The target was a helix-turn-helix domain containing protein, or one domain of it: MSPQAQKLLKYLKKHKKIQPLEALKELGIYRLSARILDLRNDGISITTNRIQVKNRQKEICVVAEYKLEAR

The starting binder was a nanobody, numbered sequentially along its chain like the target: QVQLQESGGGLVQAGGSLRLSCAASGTIFSDALMGWYRQAPGKERELVASIISGEPPAYADSVKGRFTISRDNAKNTVYLQMNSLKPEDTAVYYCAVEQVLPSDPLYYYLYWGQGTQVTVSS

Folding the sequences together gives this model.
């Protein structure tokens, strides 16, 4: 498991979920979808939802939210 | 600077098919959401289909089984195949890209095409 994948797993265990902006800002992860695939390949159960968020211009964006699942 | 150009709209009879295309220029990052929205007169814009790398496509319930979104990475183009069209599918269809920028990680960036009209007659 790569160092970035290990950081992502630690973050998800603590916070349960993550979005692309958080991954970039908190973890320095530029390719979150690839790191999520790494965790899934290691047997970690992660679901993806598409959620609405407002950006700072008050525009509604749809983004991925990855959630760590129990088992 | 992402620019999006839709094409393929038009008039079609109910039960017919159309294929929309969205050519993108500029840098689109691997984690971008690329999608199709639509807006009918007097209604709010709604997301009808989207692609995120590493995930199955997602669809609004009203179009599931009838619409298929796909992406050609070599051409940097997103498609919407619309089958079994109904009058209620009549709308302006917009292509959108939603992404973070590593060089300016302040917020999500949202880019729109100009829209293409789809009209389904009964």
């Amino acid at each position: 498991m790569s160092p970035q994948a290990q950081k992502l797993l630690k973050y998800l265990k603590k916070h349960k979920k993550i979005q692309p902006l958080e991954a970039l800002k908190e973890l320095g992860i530029y390719r979150l979808s690839a790191r999520i695939l790494d965790l899934r390949n290691d047997g970690i159960s992660i679901t993806t939802n598409r959620i609405q968020v407002k950006n700072r211009q008050k525009e509604i964006c749809v983004v991925a939210e990855y959630k760590l699942e129990a088992r | 600077q992402v620019q999006l150009q839709e094409s393929g709209g038009g008039l079609v009879q109910a039960g017919g098919s159309l294929r929309l295309s969205c050519a993108a220029s500029g840098t689109i990052f691997s984690d971008a959401l690329m999608g199709w929205y639509r807006q009918a007169p007097g209604k709010e814009r709604e997301l009808v289909a989207s692609i995120i790398s590493g995930e199955p496509p997602a669809y609004a319930d009203s179009v599931k089984g009838r619409f298929t979104i796909s992406r050609d990475n070599a051409k940097n183009t997103v498609y919407l195949q619309m089958n079994s069209l109904k009058p209620e599918d009549t709308a302006v269809y917009y292509c959108a890209v939603e992404q973070v920028l590593p060089s300016d990680p302040l917020y999500y960036y949202l880019y729109w095409g100009q829209g293409t009209q789809v009209t389904v007659s009964s």

All structures and binding outcomes described here were computed, not measured.

## Round 1: L110F

Given L110F, the model expected greatly diminished binding. Leu110, in the binder's CDR3, had rested against Glu59 and Cys61 on a target strand. The variant could not be placed on the target with confidence, so the cause was uncertain, but a rigid aromatic ring may have been too bulky for the site. Leucine stayed.

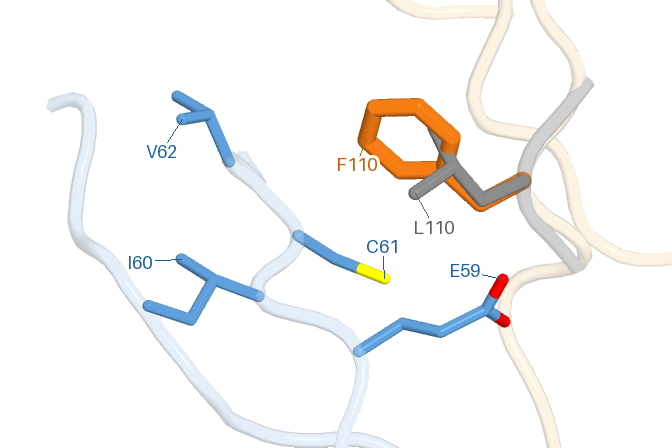
L110F laid onto the earlier pose near target Glu59, Ile60, Cys61 and Val62, with the old side chain gray, the new one orange and the target's residues blue. Only one of the repeated predictions is pictured each time, with dashes for its possible hydrogen bonds; a bond that most other predictions lack is treated as absent in the text.

## Round 2: Y107N

Against the incumbent, Y107N was predicted to make a better binder. Tyr107 of CDR3 had leaned on Arg56 in a target loop. Asparagine kept that contact and added hydrogen bonds to the Arg56 backbone and to target Gln57. Its small amide appeared to suit this polar loop, although binder Asp31 lost its packing with target Leu32. The variant became the incumbent.

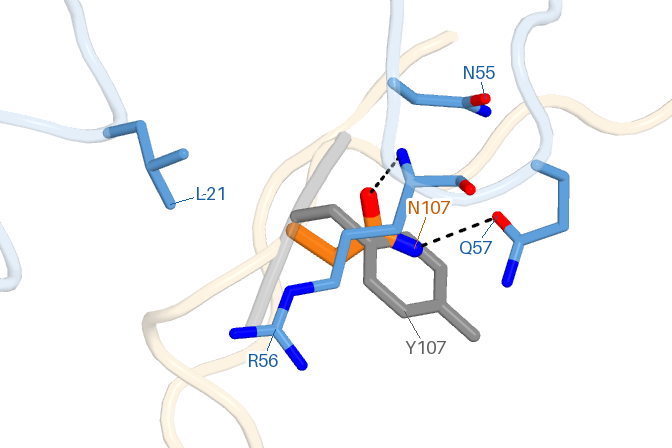
Y107N beside target Leu21, Asn55, Arg56 and Gln57.

## Round 3: P57D

Introducing P57D gave much looser predicted binding. Pro57 of CDR2 had only grazed target Arg50. An aspartate might have paired with that arginine, but no reliable arrangement of the complex emerged. Proline restricts the backbone, so its value may have lain in shaping CDR2. The substitution was dropped.

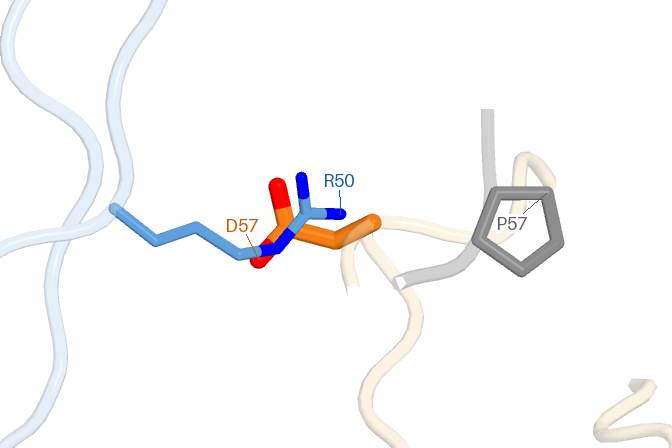
P57D laid onto the earlier pose near target Arg50.

## Round 4: P57F

For the P57F variant, the modelled interface bound far worse. Phenylalanine reached more of the target than proline had, touching Arg50, Val63 and Ala64. However, binder Leu33 and Leu47 both lost target Val62, and binder Ser50 lost its hydrogen bond to Arg50. New CDR3 contacts with target Arg56 and Lys25 did not compensate. The failure of two such different replacements supported a structural role for Pro57, which stayed.

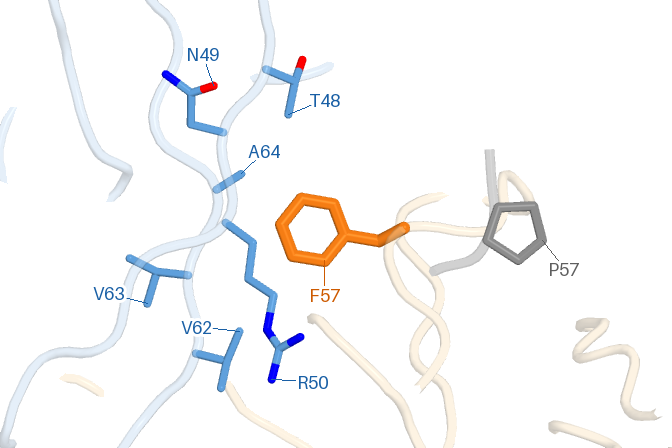
P57F beside target Thr48, Arg50, Val62, Val63 and Ala64.

## Round 5: S50V

S50V lowered predicted affinity sharply. The hydroxyl of Ser50 in CDR2 had hydrogen-bonded to target Arg50, whereas valine could not and found no lasting contact. In CDR1, Asp31 also lost its hydrogen bonds to target Leu32 and Ser33. The small polar side chain seemed to help seat the binder as a whole, and it was retained.

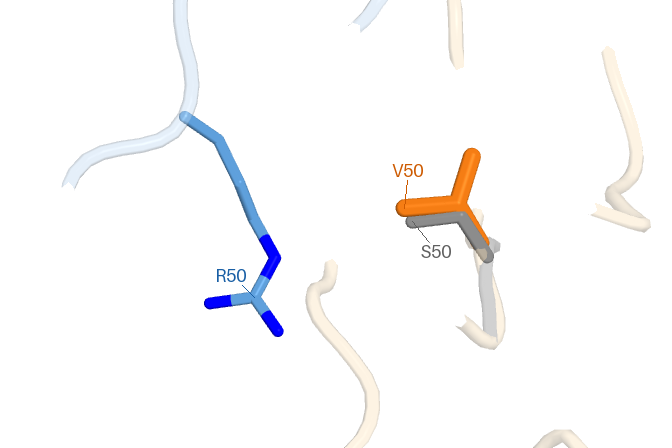
S50V beside target Arg50.

## Round 6: N107Y/Y109E

In the prediction, N107Y/Y109E seemed to help binding, and the variant became the incumbent. The restored Tyr107 lay against target Asn55 and Arg56, giving up the asparagine's hydrogen bonds. Position 109, also in CDR3, had no persistent target contact before or after. Elsewhere, binder Asp104 gained a salt bridge to Arg56, and the packing of Asp31 and Tyr108 shifted.

This design differed from the start only by Y109E, yet it surpassed a design that had already surpassed the start, which pointed to Glu109. Direct contacts did not explain the gain. A change in loop conformation, or longer-range attraction to this basic target, was possible.

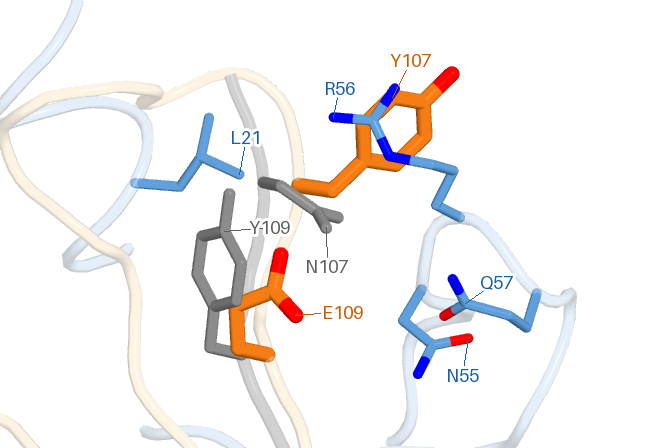
N107Y/Y109E with target Leu21, Asn55, Arg56 and Gln57.

## Round 7: Y108G

With Y108G, the model expected a steep decline in binding. Tyr108 of CDR3 had hydrogen-bonded to target Gln19 and the backbone of Leu21, while its ring nestled against Leu21, Val53 and Val63. Glycine offered neither ring nor hydroxyl and would also loosen the loop. No trustworthy pose remained, consistent with Tyr108 being an anchor, and the incumbent stood.

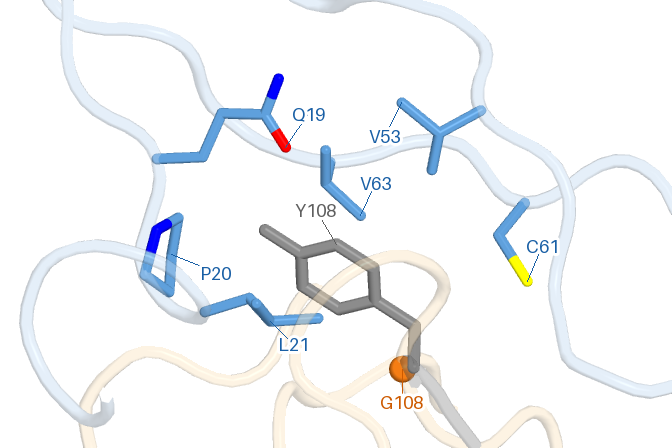
Y108G laid onto the earlier pose near target Gln19, Pro20, Leu21, Val53 and Val63.

## Round 8: L33Y/Y107D

Relative to the incumbent, L33Y/Y107D was predicted to leave a much poorer binder. Tyr33 in CDR1 touched target Val62, as leucine had, but framework Leu47 lost its contact with that valine. Asp107 stayed against target Asn55 and Arg56 and added a hydrogen bond to the Arg56 backbone, while the salt bridge from binder Asp104 disappeared. Crowding at Val62 or repulsion between the nearby aspartates could have contributed. The substitutions could not be judged separately, and both were discarded.

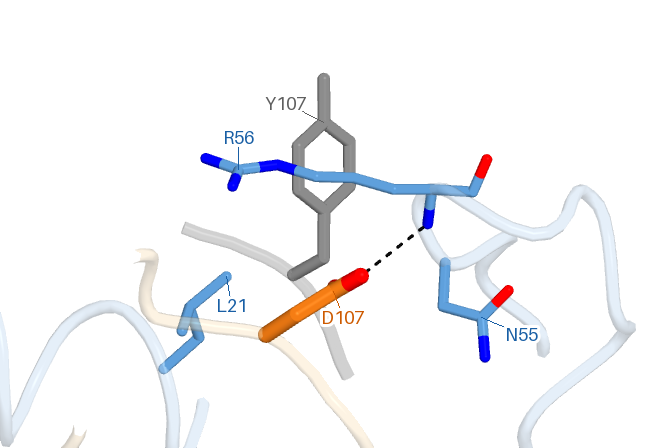
Y107D beside target Leu21, Asn55 and Arg56.

## Round 9: L33V/P56Y

When L33V/P56Y was introduced, computed binding became far looser. Val33 touched target Val63 as well as Val62. Tyr56 in CDR2 kept the proline's backbone hydrogen bond to target Arg50, and also met Thr48 and hydrogen-bonded to Arg40. Meanwhile, binder Glu55 lost its salt bridge to Arg40, and Leu47 again lost Val62. The new contacts may have displaced more valuable ones, though neither substitution could be singled out. Neither was kept.

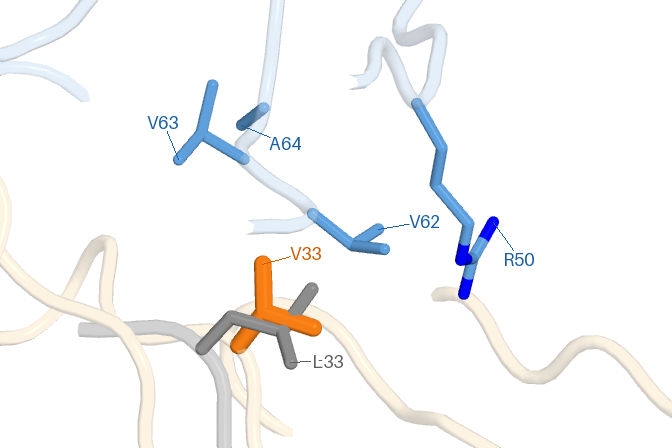
L33V beside target Arg50, Val62, Val63 and Ala64.

## Round 10: E55S

The interface of the E55S variant was predicted to bind worse. Glu55 of CDR2 had formed a salt bridge with Arg40 on a target helix, while touching and hydrogen-bonding to Thr48. Serine preserved the Thr48 interactions but, being short and uncharged, gave up the salt bridge. Some CDR3 contacts also rearranged. The result suggested that the charge pair mattered, and glutamate stayed.

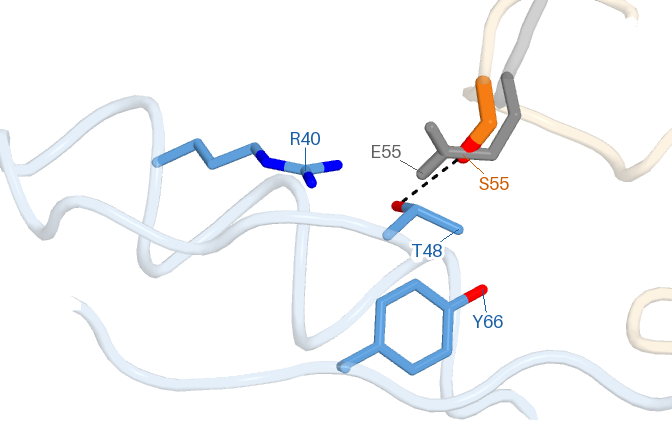
E55S beside target Arg40, Thr48 and Tyr66.

## Round 11: D31Y

The computed effect of D31Y was a large drop in affinity. Asp31 of CDR1 had sat against target Pro20, Arg31 and Leu32, hydrogen-bonding to Ser33 and to the backbone of Leu32 and Ser33. A carboxylate is well suited to the exposed backbone amides at the start of a helix, and a bulky tyrosine probably could not take its place. The variant had no dependable pose and was set aside.

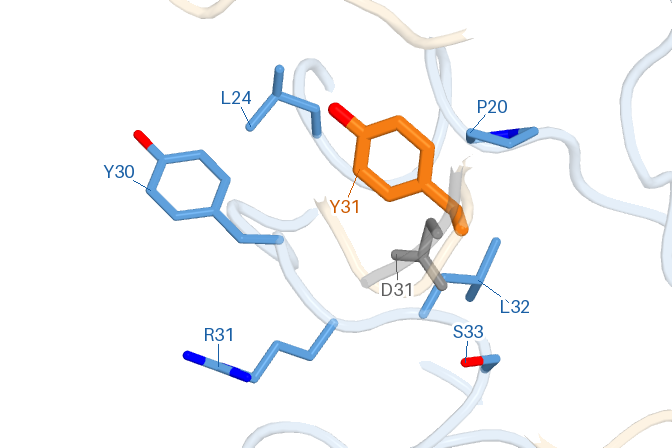
D31Y beside target Pro20, Tyr30, Arg31, Leu32 and Ser33.

## Round 12: E98I

E98I appeared to help binding in the model. Glu98 of CDR3 had lain against target Cys61 and Val62 and hydrogen-bonded to the Val62 backbone. Isoleucine lost that bond but kept the packing. Burying a charge against a largely nonpolar patch had probably cost more than the hydrogen bond returned. The variant became the incumbent.

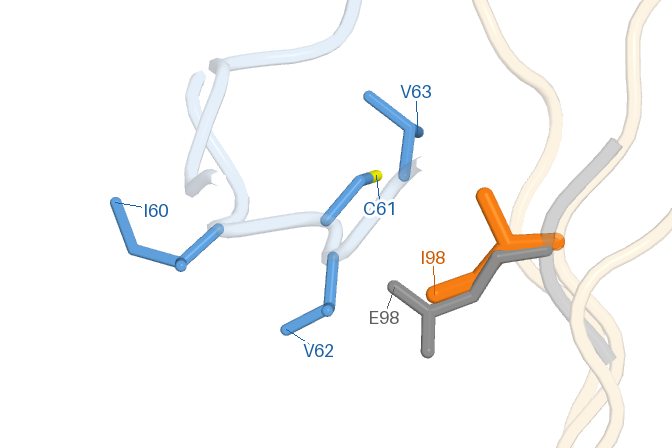
E98I beside target Ile60, Cys61, Val62 and Val63.

## Round 13: Y107F

Given Y107F, the model expected essentially unaltered binding. Phenylalanine rested against target Asn55 and Arg56 just as tyrosine had, suggesting that the hydroxyl contributed little. With nothing gained, the incumbent kept Tyr107.

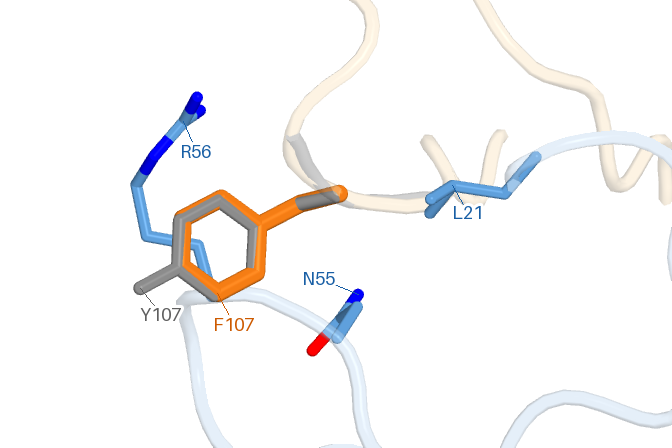
Y107F beside target Leu21, Asn55 and Arg56.

## Round 14: P56N

Against the incumbent, P56N was predicted to leave the binder about unchanged. Position 56 hydrogen-bonded to target Arg50 through its backbone, which asparagine could do as well as proline. Unlike its neighbor Pro57, this proline appeared replaceable, but the incumbent was retained.

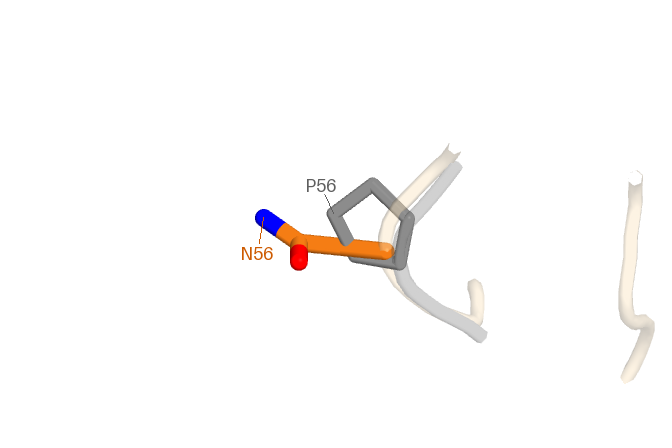
P56N, with no target residue close enough to be drawn.

## Round 15: I52E

Introducing I52E led to much looser modelled binding. Ile52 of CDR2 had fitted against target Arg50 and Ala64. Glutamate formed a salt bridge with Arg50, but the nonpolar packing vanished, as did the hydrogen bond from binder Ser50 to that arginine. The glutamate may have competed with the serine while placing charge where a hydrophobic group fitted better. Isoleucine stayed.

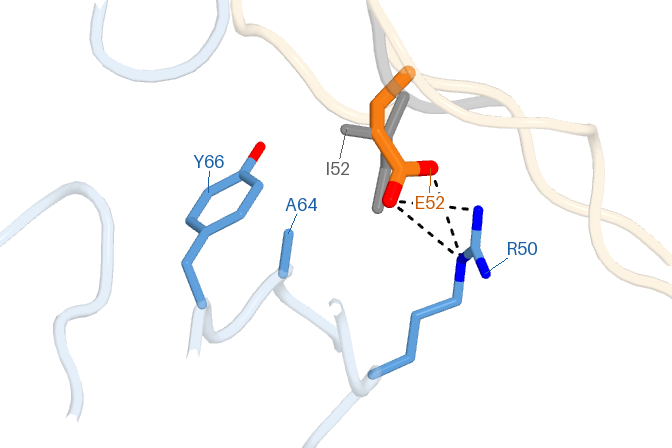
I52E beside target Arg50, Ala64 and Tyr66.

## Round 16: D31P/P102I

For the D31P/P102I variant, the predicted interface bound worse. Pro31 made no lasting target contact, forfeiting the aspartate's packing and its hydrogen bonds to Leu32 and Ser33. In CDR3, Ile102 kept the proline's contact with target Tyr30 but lost Leu24. Binder Leu106 picked up target Leu24 and Lys25, while Asp104 lost its salt bridge. Removal of Asp31 was a plausible cause, in line with round 11, but its share could not be isolated. Both substitutions were dropped.

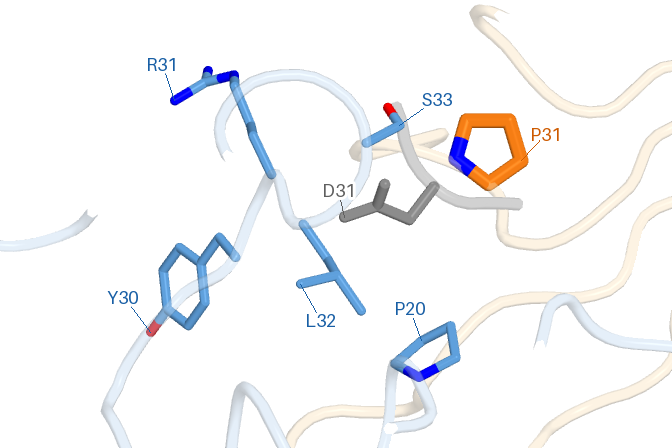
D31P beside target Pro20, Tyr30, Arg31, Leu32 and Ser33.

## Round 17: E55R/I98E

E55R/I98E cut predicted affinity severely, and the complex could not be modelled with confidence. I98E returned a charge to the patch at target Cys61 and Val62, undoing round 12. Yet the round 6 design had held a defined pose with Glu98 and differed from this variant only at position 55, which implicated E55R. An arginine there would face target Arg40, probably turning a salt bridge into repulsion. The incumbent stood.

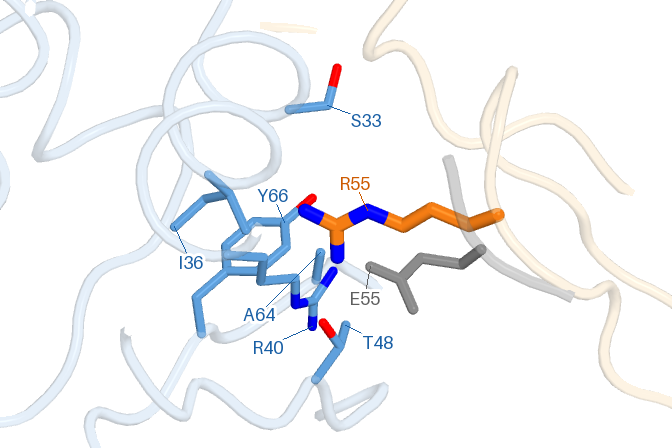
E55R laid onto the earlier pose near target Ser33, Arg40, Thr48, Ala64 and Tyr66.

## What the target favored

The best design was the round 12 incumbent, carrying E98I/Y109E. It was predicted to bind far better than the starting nanobody, with a confidently modelled interface.

Its sequence was: QVQLQESGGGLVQAGGSLRLSCAASGTIFSDALMGWYRQAPGKERELVASIISGEPPAYADSVKGRFTISRDNAKNTVYLQMNSLKPEDTAVYYCAVIQVLPSDPLYYELYWGQGTQVTVSS

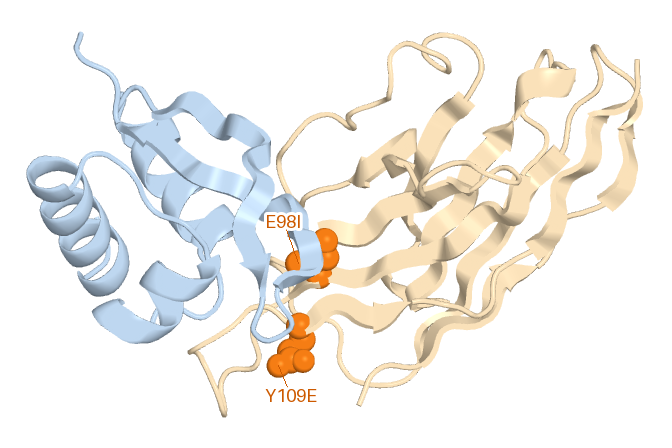
The whole final complex, with the target pale blue, the binder pale orange and the side chains that differ from the start as orange spheres.

The predictions favored nonpolar binder side chains along the target strand bearing Cys61 and Val62: isoleucine over glutamate at 98, and leucine over phenylalanine at 110, with Leu33 and Leu47 also covering Val62. Tyr108 appeared to anchor CDR3 between target Gln19, Leu21, Val53 and Val63.

The favored polar contacts were specific: binder Asp31 at target Leu32 and Ser33, binder Ser50 at target Arg50 with the hydrophobic Ile52 alongside, and binder Glu55 opposite target Arg40. Pro57 and Glu109 were favored despite little or no direct contact. There was more freedom at binder position 107, which accepted tyrosine, phenylalanine or asparagine, and at 56, which accepted asparagine.

The predictions argued against aromatic bulk at binder positions 31, 57 and 110, stripping the side chain from 108, replacing the hydroxyl at 50, and removing or reversing the charge at 55. They also argued against adding an acid simply because a target arginine was near, since that fared badly at both 52 and 57. New contacts were a poor guide to predicted binding when established ones were lost along the way.